# Designing an antibody Fv against an Actinomycetes carrier domain

The target is a carrier domain-containing protein from Actinomycetes.

Target sequence (its residues carry no prefix): MMSAQSPEAIIQAHWCDVLGVEEALPEDGFFELGGHSLLAIELLERIESELGIEIPADVLFVEGTLSAVLNAAGKAMAQ

Starting Fv (heavy chain H: and light chain L:, each numbered sequentially): VH: EVQLVESGGGLVQPGKSLKLSCEASGFTFSSYGMHWVRQAPGRGLESVAYISGSGSNIKYADAVKGRFTVSRDNAKNLLFLQMNILKSEDTAMYYCARFRIDNNYWGQGTMVTVSS VL: DIQMTQSPSSLPASLGDRVTINCQASQDIGNAVNWYQQKPGKAPKLLIYYANFLQDGVPSRFSGSGSGRDSSFTISSLESEDIGSYYCQQSKSSLFTFGPGTKLEIK

In silico complex, binder last:
């Protein structure tokens, strides 16, 4: 049985793992929490491989928040 | 409905080249990463190559690096696999596939036989 | 490439048995493991994703678990339609790799 929240939970788990943090809040900034470009690429790769969606790099490098990533993922999953 | 149709397989001699195609329909092709997966007769599944929807992220299995090239034409909904310097161990059914976390679609496969 | 190993390679079992297949990755893949069933002449069918989520329409007798490098797949009570080959697959990298497969046979 698939939860309607599986994609968000998986993204949050990868966010936390890549950054080495224990929780993910919507307003959190990837780079403010210690992210850098190599970790950003790793996060986008994990999301792409696990969910089968491609998040535009600008979502992370320009907007940079977890909520921006989750919103972009929701749009991609709806396609 | 999602459909994936591979073509271009056949019998080739070792050291020769072959180009496979996969025609996609029923979905927005450019939004999806695509995979080539092969299965030798009586053997297990082996990923060959991956290409992202935009074409910006490309990965190859170690066994085919330097010999195979994956590409796509998003305007024509086509996925390609250029196979150079073919070896007998490349003999397999080749599938194109589209994977999402809770669903995937596979083509029917096209058979490649590399033999003297 | 992330290597996946799988045991056993062949698994004879009786109807009603509890069946477990194990998979190990060459590096930590967290929960990024999927499980497939393949019938002869057919494309693989996804059963379990992200270690323990069931694909829609998959019977509840199927389950998965795992973290880190080790994962397992279980059929709680084997039924005749479960005959086929089973593969684990890592999804940590967009170049997926599969385990070598387990052939499940009734006997």
């Amino acid at each position: 049985m698939m939860s309607a929240q599986s994609p968000e939970a998986i993204i949050q788990a990868h966010w936390c793992d890549v950054l080495g943090v224990e929780e993910a809040l919507p307003e959190d900034g990837f780079f403010e929490l210690g992210g850098h470009s190599l970790l950003a690429i790793e996060l986008l790769e994990r999301i792409e491989s696990e969910l089968g969606i491609e998040i535009p790099a600008d979502v992370l490098f320009v907007e940079g928040t977890l909520s921006a990533v989750l919103n972009a993922a929701g749009k991609a999953m709806a396609q | 409905e999602v459909q994936l149709v591979e073509s271009g397989g056949g019998l080739v001699q070792p050291g020769k080249s072959l180009k496979l195609s996969c025609e996609a329909s029923g979905f927005t092709f450019s939004s999806y990463g695509m995979h080539w997966v092969r299965q030798a007769p009586g053997r297990g599944l082996e990923s060959v190559a991956y290409i992202s929807g935009s074409g910006s992220n490309i990965k190859y299995a170690d066994a085919v690096k330097g010999r195979f090239t994956v590409s796509r034409d998003n305007a024509k909904n086509l996925l390609f696999l250029q196979m150079n310097i073919l070896k007998s161990e490349d003999t397999a059914m080749y599938y194109c596939a589209r994977f999402r976390i809770d669903n995937n679609y596979w083509g029917q496969g096209t058979m490649v036989t590399v033999s003297s | 490439d992330i290597q996946m190993t799988q045991s056993p390679s062949s698994l004879p079992a009786s109807l009603g048995d509890r069946v477990t297949i194990n998979c190990q990755a060459s590096q930590d893949i967290g929960n990024a493991v999927n499980w497939y069933q393949q019938k002869p002449g057919k494309a693989p069918k996804l059963l379990i994703y992200y270690a323990n989520f069931l694909q829609d329409g998959v019977p509840s007798r199927f389950s998965g678990s795992g973290s880190g490098r080790d994962s397992s797949f279980t059929i709680s009570s084997l039924e005749s339609e479960d005959i086929g080959s089973y593969y684990c697959q890592q999804s940590k990298s967009s170049l997926f790799t599969f385990g070598p497969g387990t052939k499940l046979e009734i006997k």

All structures and changes in binding described here are computed predictions, not laboratory measurements.

## Step 1: L:Lys92

Phenylalanine in place of L:Lys92, in CDR-L3, is predicted to be advantageous. The backbone hydrogen bond to Ser49 remains, and the ring now lies against Arg46 on a target helix. Removing a positive charge near that arginine and offering it a flat surface may both help. Elsewhere, L:Tyr49 gains a hydrogen bond to Ser6 and contact with Ile10, while L:Phe53 meets Ser6. This variant becomes the incumbent, the design on which further substitutions are made.

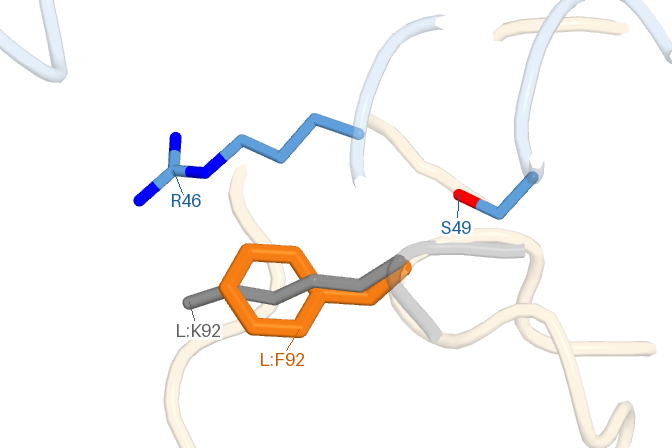
Phenylalanine (orange) in place of L:Lys92 (gray), with target residues Arg46 and Ser49 in blue. In every panel, a dashed line is a polar contact in that particular model; some don't hold up in repeat predictions, and the text doesn't count them.

## Step 2: H:Arg100

With alanine in place of H:Arg100, in CDR-H3, computed binding goes down sharply. The arginine lies along Gly52 and Met77 and hydrogen-bonds to the Met77 backbone. The variant has no reliable placement on the target, probably because a methyl group offers neither that reach nor a hydrogen-bond donor.

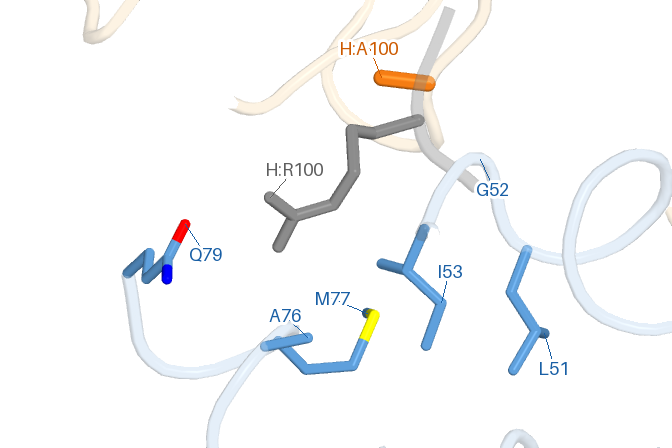
Alanine in place of H:Arg100, shown with Gly52, Ala76, Met77 and Gln79.

## Step 3: L:Tyr50 and L:Phe53

Lysine in place of L:Tyr50 and tryptophan in place of L:Phe53, both in CDR-L2, give a large predicted loss. In the incumbent, the tyrosine rests against Ile10 and Glu50, and the phenylalanine against Ser6. Lysine could in principle pair with Glu50, but it gives up the ring's broad surface, and tryptophan adds bulk. No dependable complex emerges, and either change could be responsible.

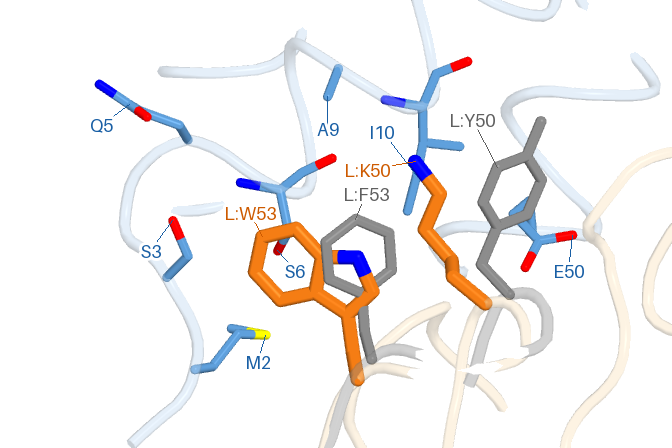
Lysine in place of L:Tyr50 and tryptophan in place of L:Phe53, with Ser6, Ile10 and Glu50.

## Step 4: H:Ile101 and L:Ser91

For leucine in place of H:Ile101 (CDR-H3) together with histidine in place of L:Ser91 (CDR-L3), the predicted effect is strongly negative. The isoleucine contacts Leu51 and shares a backbone hydrogen bond with it, while the serine bonds to Glu50 and, through its backbone, to Ser49. Both substitutions may disturb the fit around this helix end, but the new arrangement is too uncertain to tell.

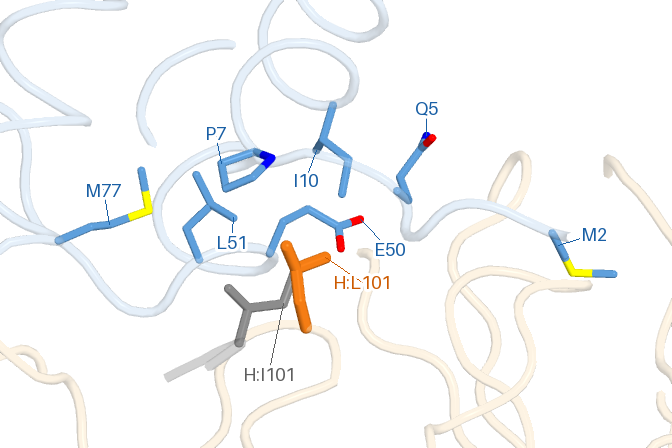
Leucine in place of H:Ile101, with Met2, Ile10, Leu51 and Met77.

## Step 5: H:Ile101

On its own, leucine in place of H:Ile101 is predicted to be severely damaging. The Fv again lacks a well-defined position, so the histidine is not needed for a loss like that in step 4. Leucine matches isoleucine in size and hydrophobicity, which suggests that branching next to the backbone matters for fitting against Leu51 or aligning the backbone hydrogen bond.

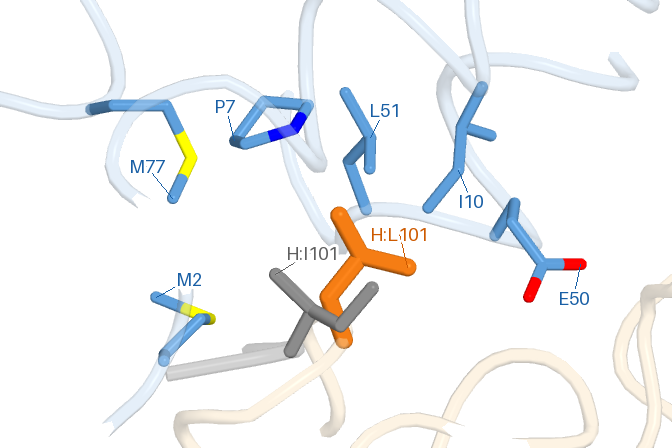
Leucine in place of H:Ile101, with Pro7, Glu50, Leu51 and Met77.

## Step 6: H:Tyr50 and L:Tyr49

Asparagine in place of H:Tyr50 (CDR-H2) and histidine in place of L:Tyr49 (framework) make predicted binding much weaker. H:Tyr50 both leans on Glu48 and hydrogen-bonds to it, while L:Tyr49 covers Met2 and Ile10 and bonds to Ser6. The smaller replacements may fall short of these partners, though there is no trustworthy model of their contacts.

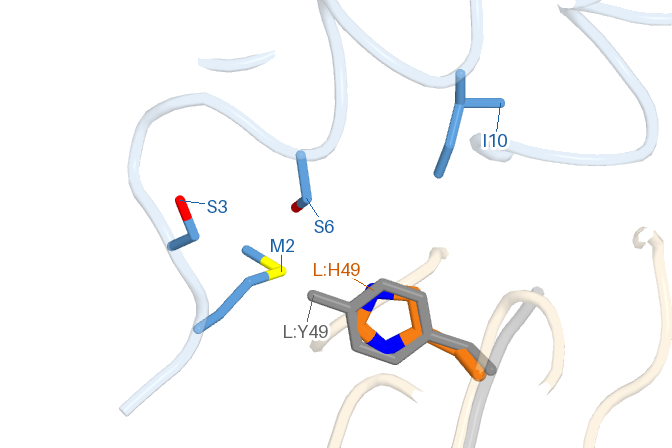
Histidine in place of L:Tyr49, with Met2, Ser6 and Ile10.

## Step 7: H:Arg100 and L:Phe92

Alanine in place of H:Arg100, combined with arginine in place of L:Phe92, brings a predicted loss. The alanine only grazes Glu50, Leu51 and Gly52 and does not reach Met77. L:Arg92 keeps the contacts with Arg46 and Ser49 but sets a positive charge beside Arg46, which is probably unfavorable.

The Fv also shifts, bringing H:Tyr32 onto Ile53 and H:Gly33 into a backbone bond with Gly52, while the bonds from H:Asn57 to Glu45 and from L:Tyr49 to Ser6 break. Why the loss is milder than with alanine alone is unclear.

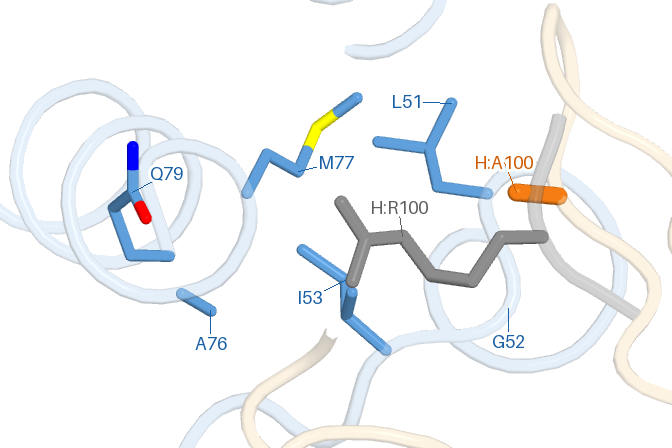
Alanine in place of H:Arg100, with Leu51, Gly52, Ile53 and Met77.

## Step 8: H:Asn57 and H:Arg100

With histidine in place of H:Asn57 (CDR-H2) and threonine in place of H:Arg100, computed binding goes down steeply. The asparagine normally hydrogen-bonds to Glu45, and the arginine spans Gly52 and Met77. The variant cannot be placed with confidence. Threonine is probably too short, like alanine, and the histidine's share of the loss is unknown.

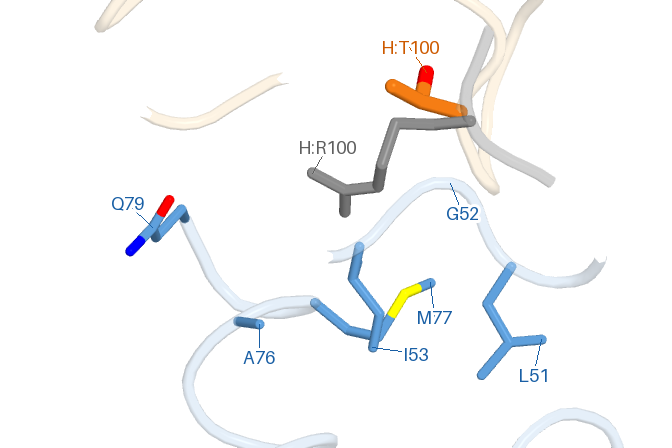
Threonine in place of H:Arg100, with Gly52, Ala76 and Met77.

## Step 9: L:Tyr49 and L:Ser93

Tryptophan in place of L:Tyr49 and glycine in place of L:Ser93 are predicted to be highly damaging together. The tyrosine fits among Met2, Ser6 and Ile10, whereas the serine only brushes Ser49. A larger ring might crowd its site and glycine might loosen CDR-L3, but no clear binding geometry is available to check either idea.

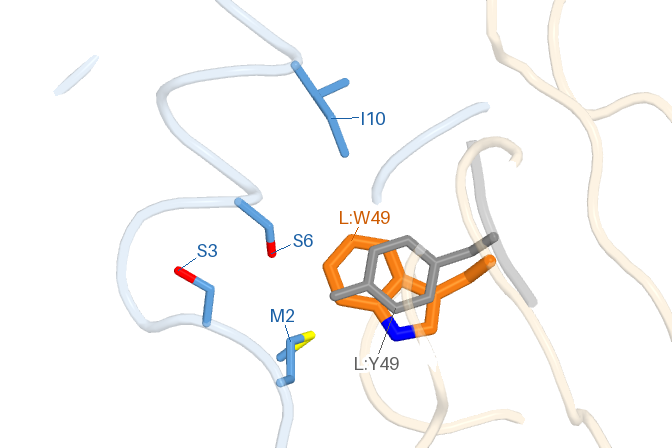
Tryptophan in place of L:Tyr49, with Met2, Ser3, Ser6 and Ile10.

## Step 10: L:Tyr50

Asparagine in place of L:Tyr50 has a strongly negative predicted effect. The tyrosine bridges Ile10 and Glu50, on separate helical stretches, and without it the complex is poorly defined. As with lysine in step 3, a polar side chain seems unable to stand in for the aromatic ring.

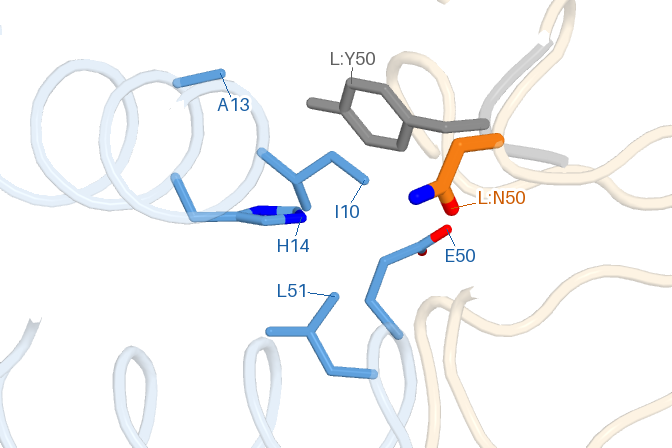
Asparagine in place of L:Tyr50, with Ile10, Ala13 and Glu50.

## Step 11: H:Phe99 and L:Phe92

Proline in place of H:Phe99 (CDR-H3) and arginine in place of L:Phe92 leave predicted binding far weaker. H:Phe99 makes only glancing contact with Ser49, Glu50 and Gly52, so any harm from proline may come through the loop's shape. The arginine may again repel Arg46. The variant's own contacts are uncertain, and the two effects cannot be separated.

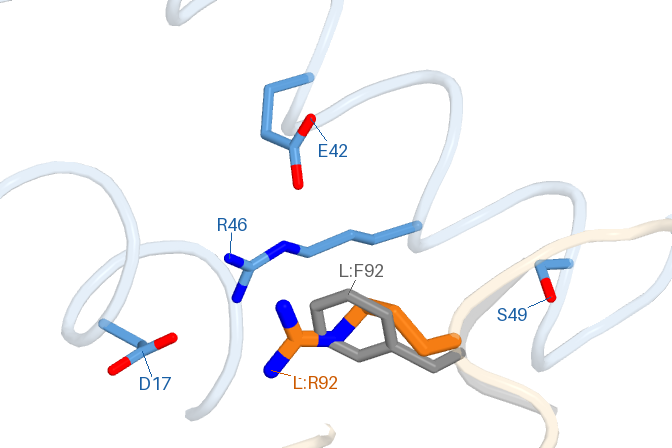
Arginine in place of L:Phe92, with Glu42, Arg46 and Ser49.

## Step 12: H:Tyr32 and L:Phe53

With phenylalanine in place of H:Tyr32 (CDR-H1) and tyrosine in place of L:Phe53, computed binding goes up. The local contacts do not explain it: H:Phe32 skims Gln79 just as the tyrosine does, and L:Tyr53 meets Ser6 more lightly than the phenylalanine. Elsewhere, H:Arg100 gains a hydrogen bond to the Gln79 backbone, which may contribute, while L:Tyr49 loses its packing against Ile10. Both substitutions join the incumbent.

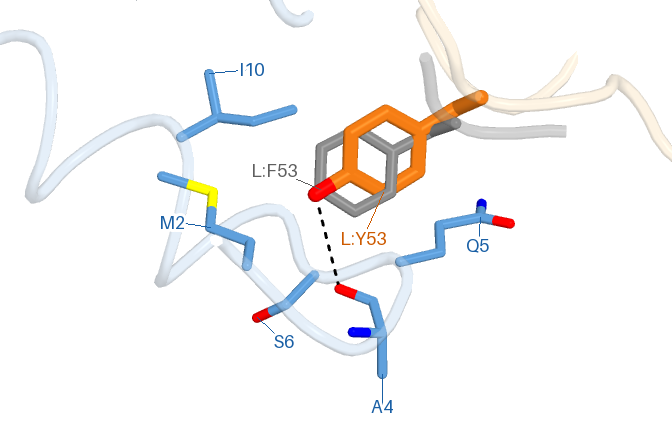
Tyrosine in place of L:Phe53, with Met2, Gln5 and Ser6.

## Step 13: L:Ala32 and L:Asn52

Serine in place of L:Ala32 (CDR-L1) and serine in place of L:Asn52 (CDR-L2) yield a predicted gain. The alanine hardly reaches Glu50, but L:Ser32 hydrogen-bonds to it. Neither L:Asn52 nor its replacement has a consistent target contact. L:Tyr49 also settles against Ser6 and Ile10, and L:Asp56 against Met2. A small hydroxyl beside the glutamate is a plausible cause, although it is not tested alone. Both serines are carried forward.

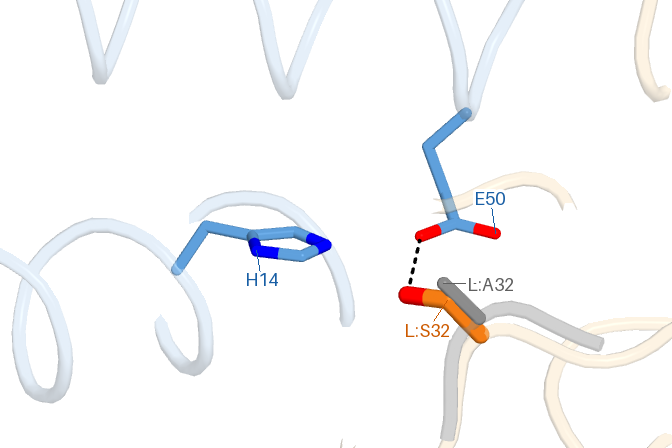
Serine in place of L:Ala32, with His14 and Glu50.

## Step 14: L:Tyr49

Phenylalanine in place of L:Tyr49 is predicted to be tolerated, with essentially no change. The ring still covers Met2, Ser6 and Ile10, and only the hydrogen bond to Ser6 disappears. Packing by the six-membered ring therefore seems to matter more than the hydroxyl. The incumbent keeps its tyrosine.

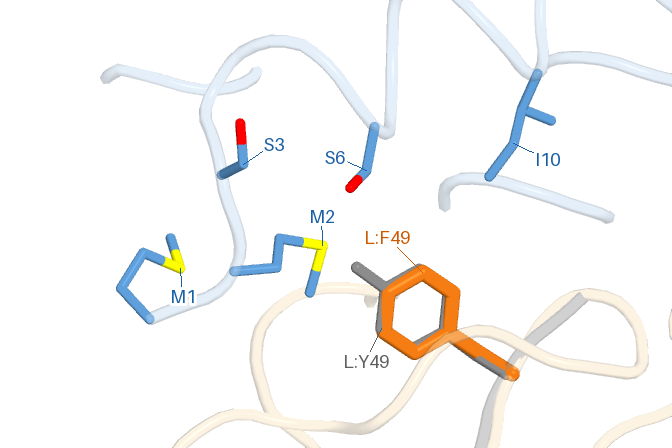
Phenylalanine in place of L:Tyr49, with Met2, Ser6 and Ile10.

## Step 15: H:Arg100 and L:Ser94

Alanine in place of H:Arg100 plus threonine in place of L:Ser94 (CDR-L3) makes predicted binding weaker. The arginine by now bonds to the backbones of Ala76, Met77 and Gln79, whereas alanine merely brushes Glu50 and Leu51. Threonine stays against Ser49 but trades a hydrogen bond to Glu45 for contact with Glu48.

The Fv moves, and as in step 7 CDR-H1 engages Gly52 and Ile53. H:Ser56 gains a bond to Glu54, but the backbone bonds from H:Gly53 to Glu54 and from H:Ile101 to Leu51 are lost.

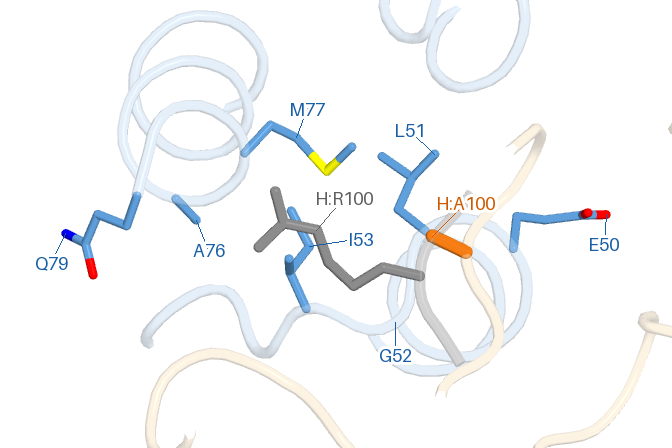
Alanine in place of H:Arg100, with Glu50, Leu51, Met77 and Gln79.

## Step 16: H:Arg100 and H:Asp102

Alanine in place of H:Arg100 and arginine in place of H:Asp102 produce a large predicted loss. The pair removes the side chain that bonds to the target's C-terminal backbone, along with the aspartate resting on Met2 and Met77. No convincing complex results, so an arginine two positions along CDR-H3 apparently cannot replace the original.

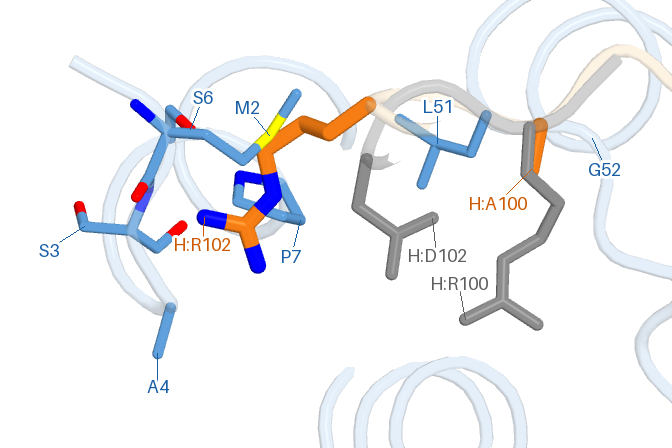
Alanine in place of H:Arg100 and arginine in place of H:Asp102, with Met2, Leu51 and Gly52.

## Step 17: L:Ser94

Threonine in place of L:Ser94, taken alone, leaves computed binding about the same. It again keeps Ser49 and exchanges the Glu45 hydrogen bond for packing against Glu48, while L:Ser91 loses some contact with Glu50. These changes may roughly cancel, which points to the alanine as the main cause of the loss in step 15. The incumbent retains serine.

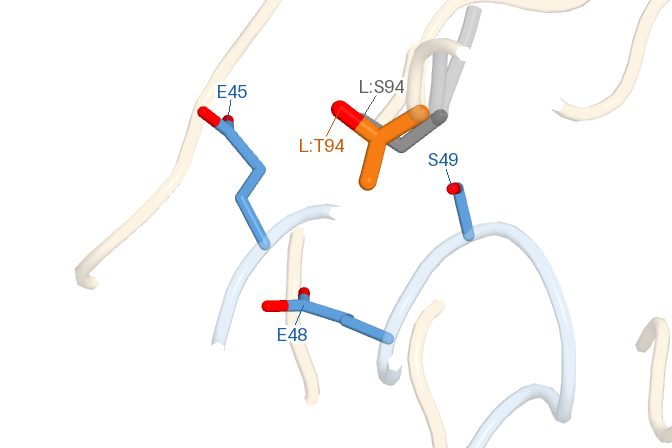
Threonine in place of L:Ser94, with Glu45, Glu48 and Ser49.

## Step 18: H:Gly53 and H:Asp102

For serine in place of H:Gly53 (CDR-H2) and leucine in place of H:Asp102, the predicted effect is sharply negative. The glycine's backbone bonds to Glu54, and the aspartate lies against Met2 and Met77. Leucine might seem suited to two methionines, yet the variant finds no well-supported position. Either substitution could alter the shape of its loop, but neither is isolated here.

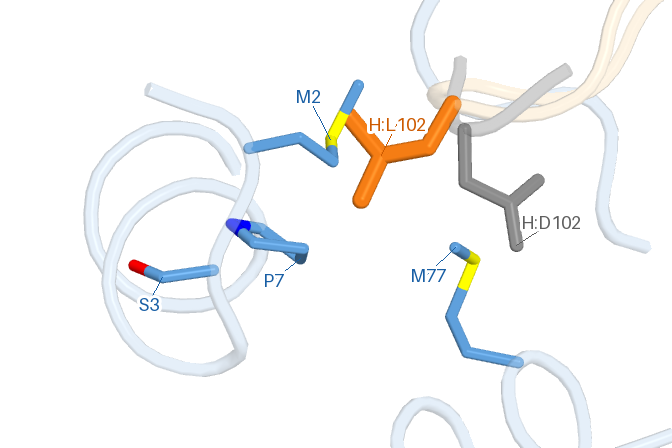
Leucine in place of H:Asp102, with Met2, Pro7 and Met77.

## The final design

The incumbent from step 13 is the best design overall, with a confidently modelled interface and far stronger predicted binding than the start. Its new residues are H:Phe32, L:Ser32, L:Ser52, L:Tyr53 and L:Phe92.

Final Fv: VH: EVQLVESGGGLVQPGKSLKLSCEASGFTFSSFGMHWVRQAPGRGLESVAYISGSGSNIKYADAVKGRFTVSRDNAKNLLFLQMNILKSEDTAMYYCARFRIDNNYWGQGTMVTVSS VL: DIQMTQSPSSLPASLGDRVTINCQASQDIGNSVNWYQQKPGKAPKLLIYYASYLQDGVPSRFSGSGSGRDSSFTISSLESEDIGSYYCQQSFSSLFTFGPGTKLEIK

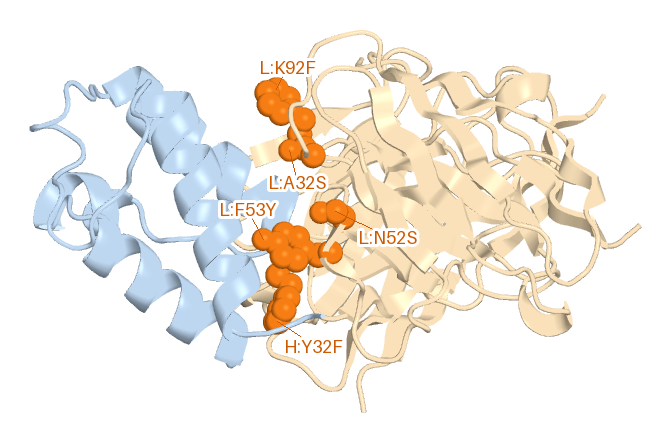
The final complex, with the target in pale blue, the Fv in pale orange and the side chains that differ from the start as orange spheres.

## What this target wants from a binder

The predictions favor three anchors, each sensitive to a single substitution. H:Arg100 supplies a long hydrogen-bond donor for the backbones of Ala76, Met77 and Gln79. H:Ile101 sets a beta-branched hydrophobic side chain among Met2, Leu51 and Met77. L:Tyr50 lays an aromatic ring across Ile10, Ala13 and Glu50.

Around these, the predictions favor an uncharged ring, L:Phe92, against Arg46, and the small hydroxyls of L:Ser32 and L:Ser91 beside Glu50. L:Tyr49 can be phenylalanine, and L:Ser94 can be threonine. The favored design also keeps the CDR-H2 partners of the target's glutamates: H:Tyr50 for Glu48, H:Gly53 and H:Ser54 for Glu54, and H:Asn57 and the salt-bridging H:Lys59 for Glu45, although none is tested singly.

The predictions argue most clearly against shortening H:Arg100, moving the branch of H:Ile101 or removing the ring of L:Tyr50. With less certainty, because the evidence comes from paired substitutions, they also disfavor a positive charge beside Arg46, histidine or tryptophan in place of L:Tyr49, and replacing H:Asp102.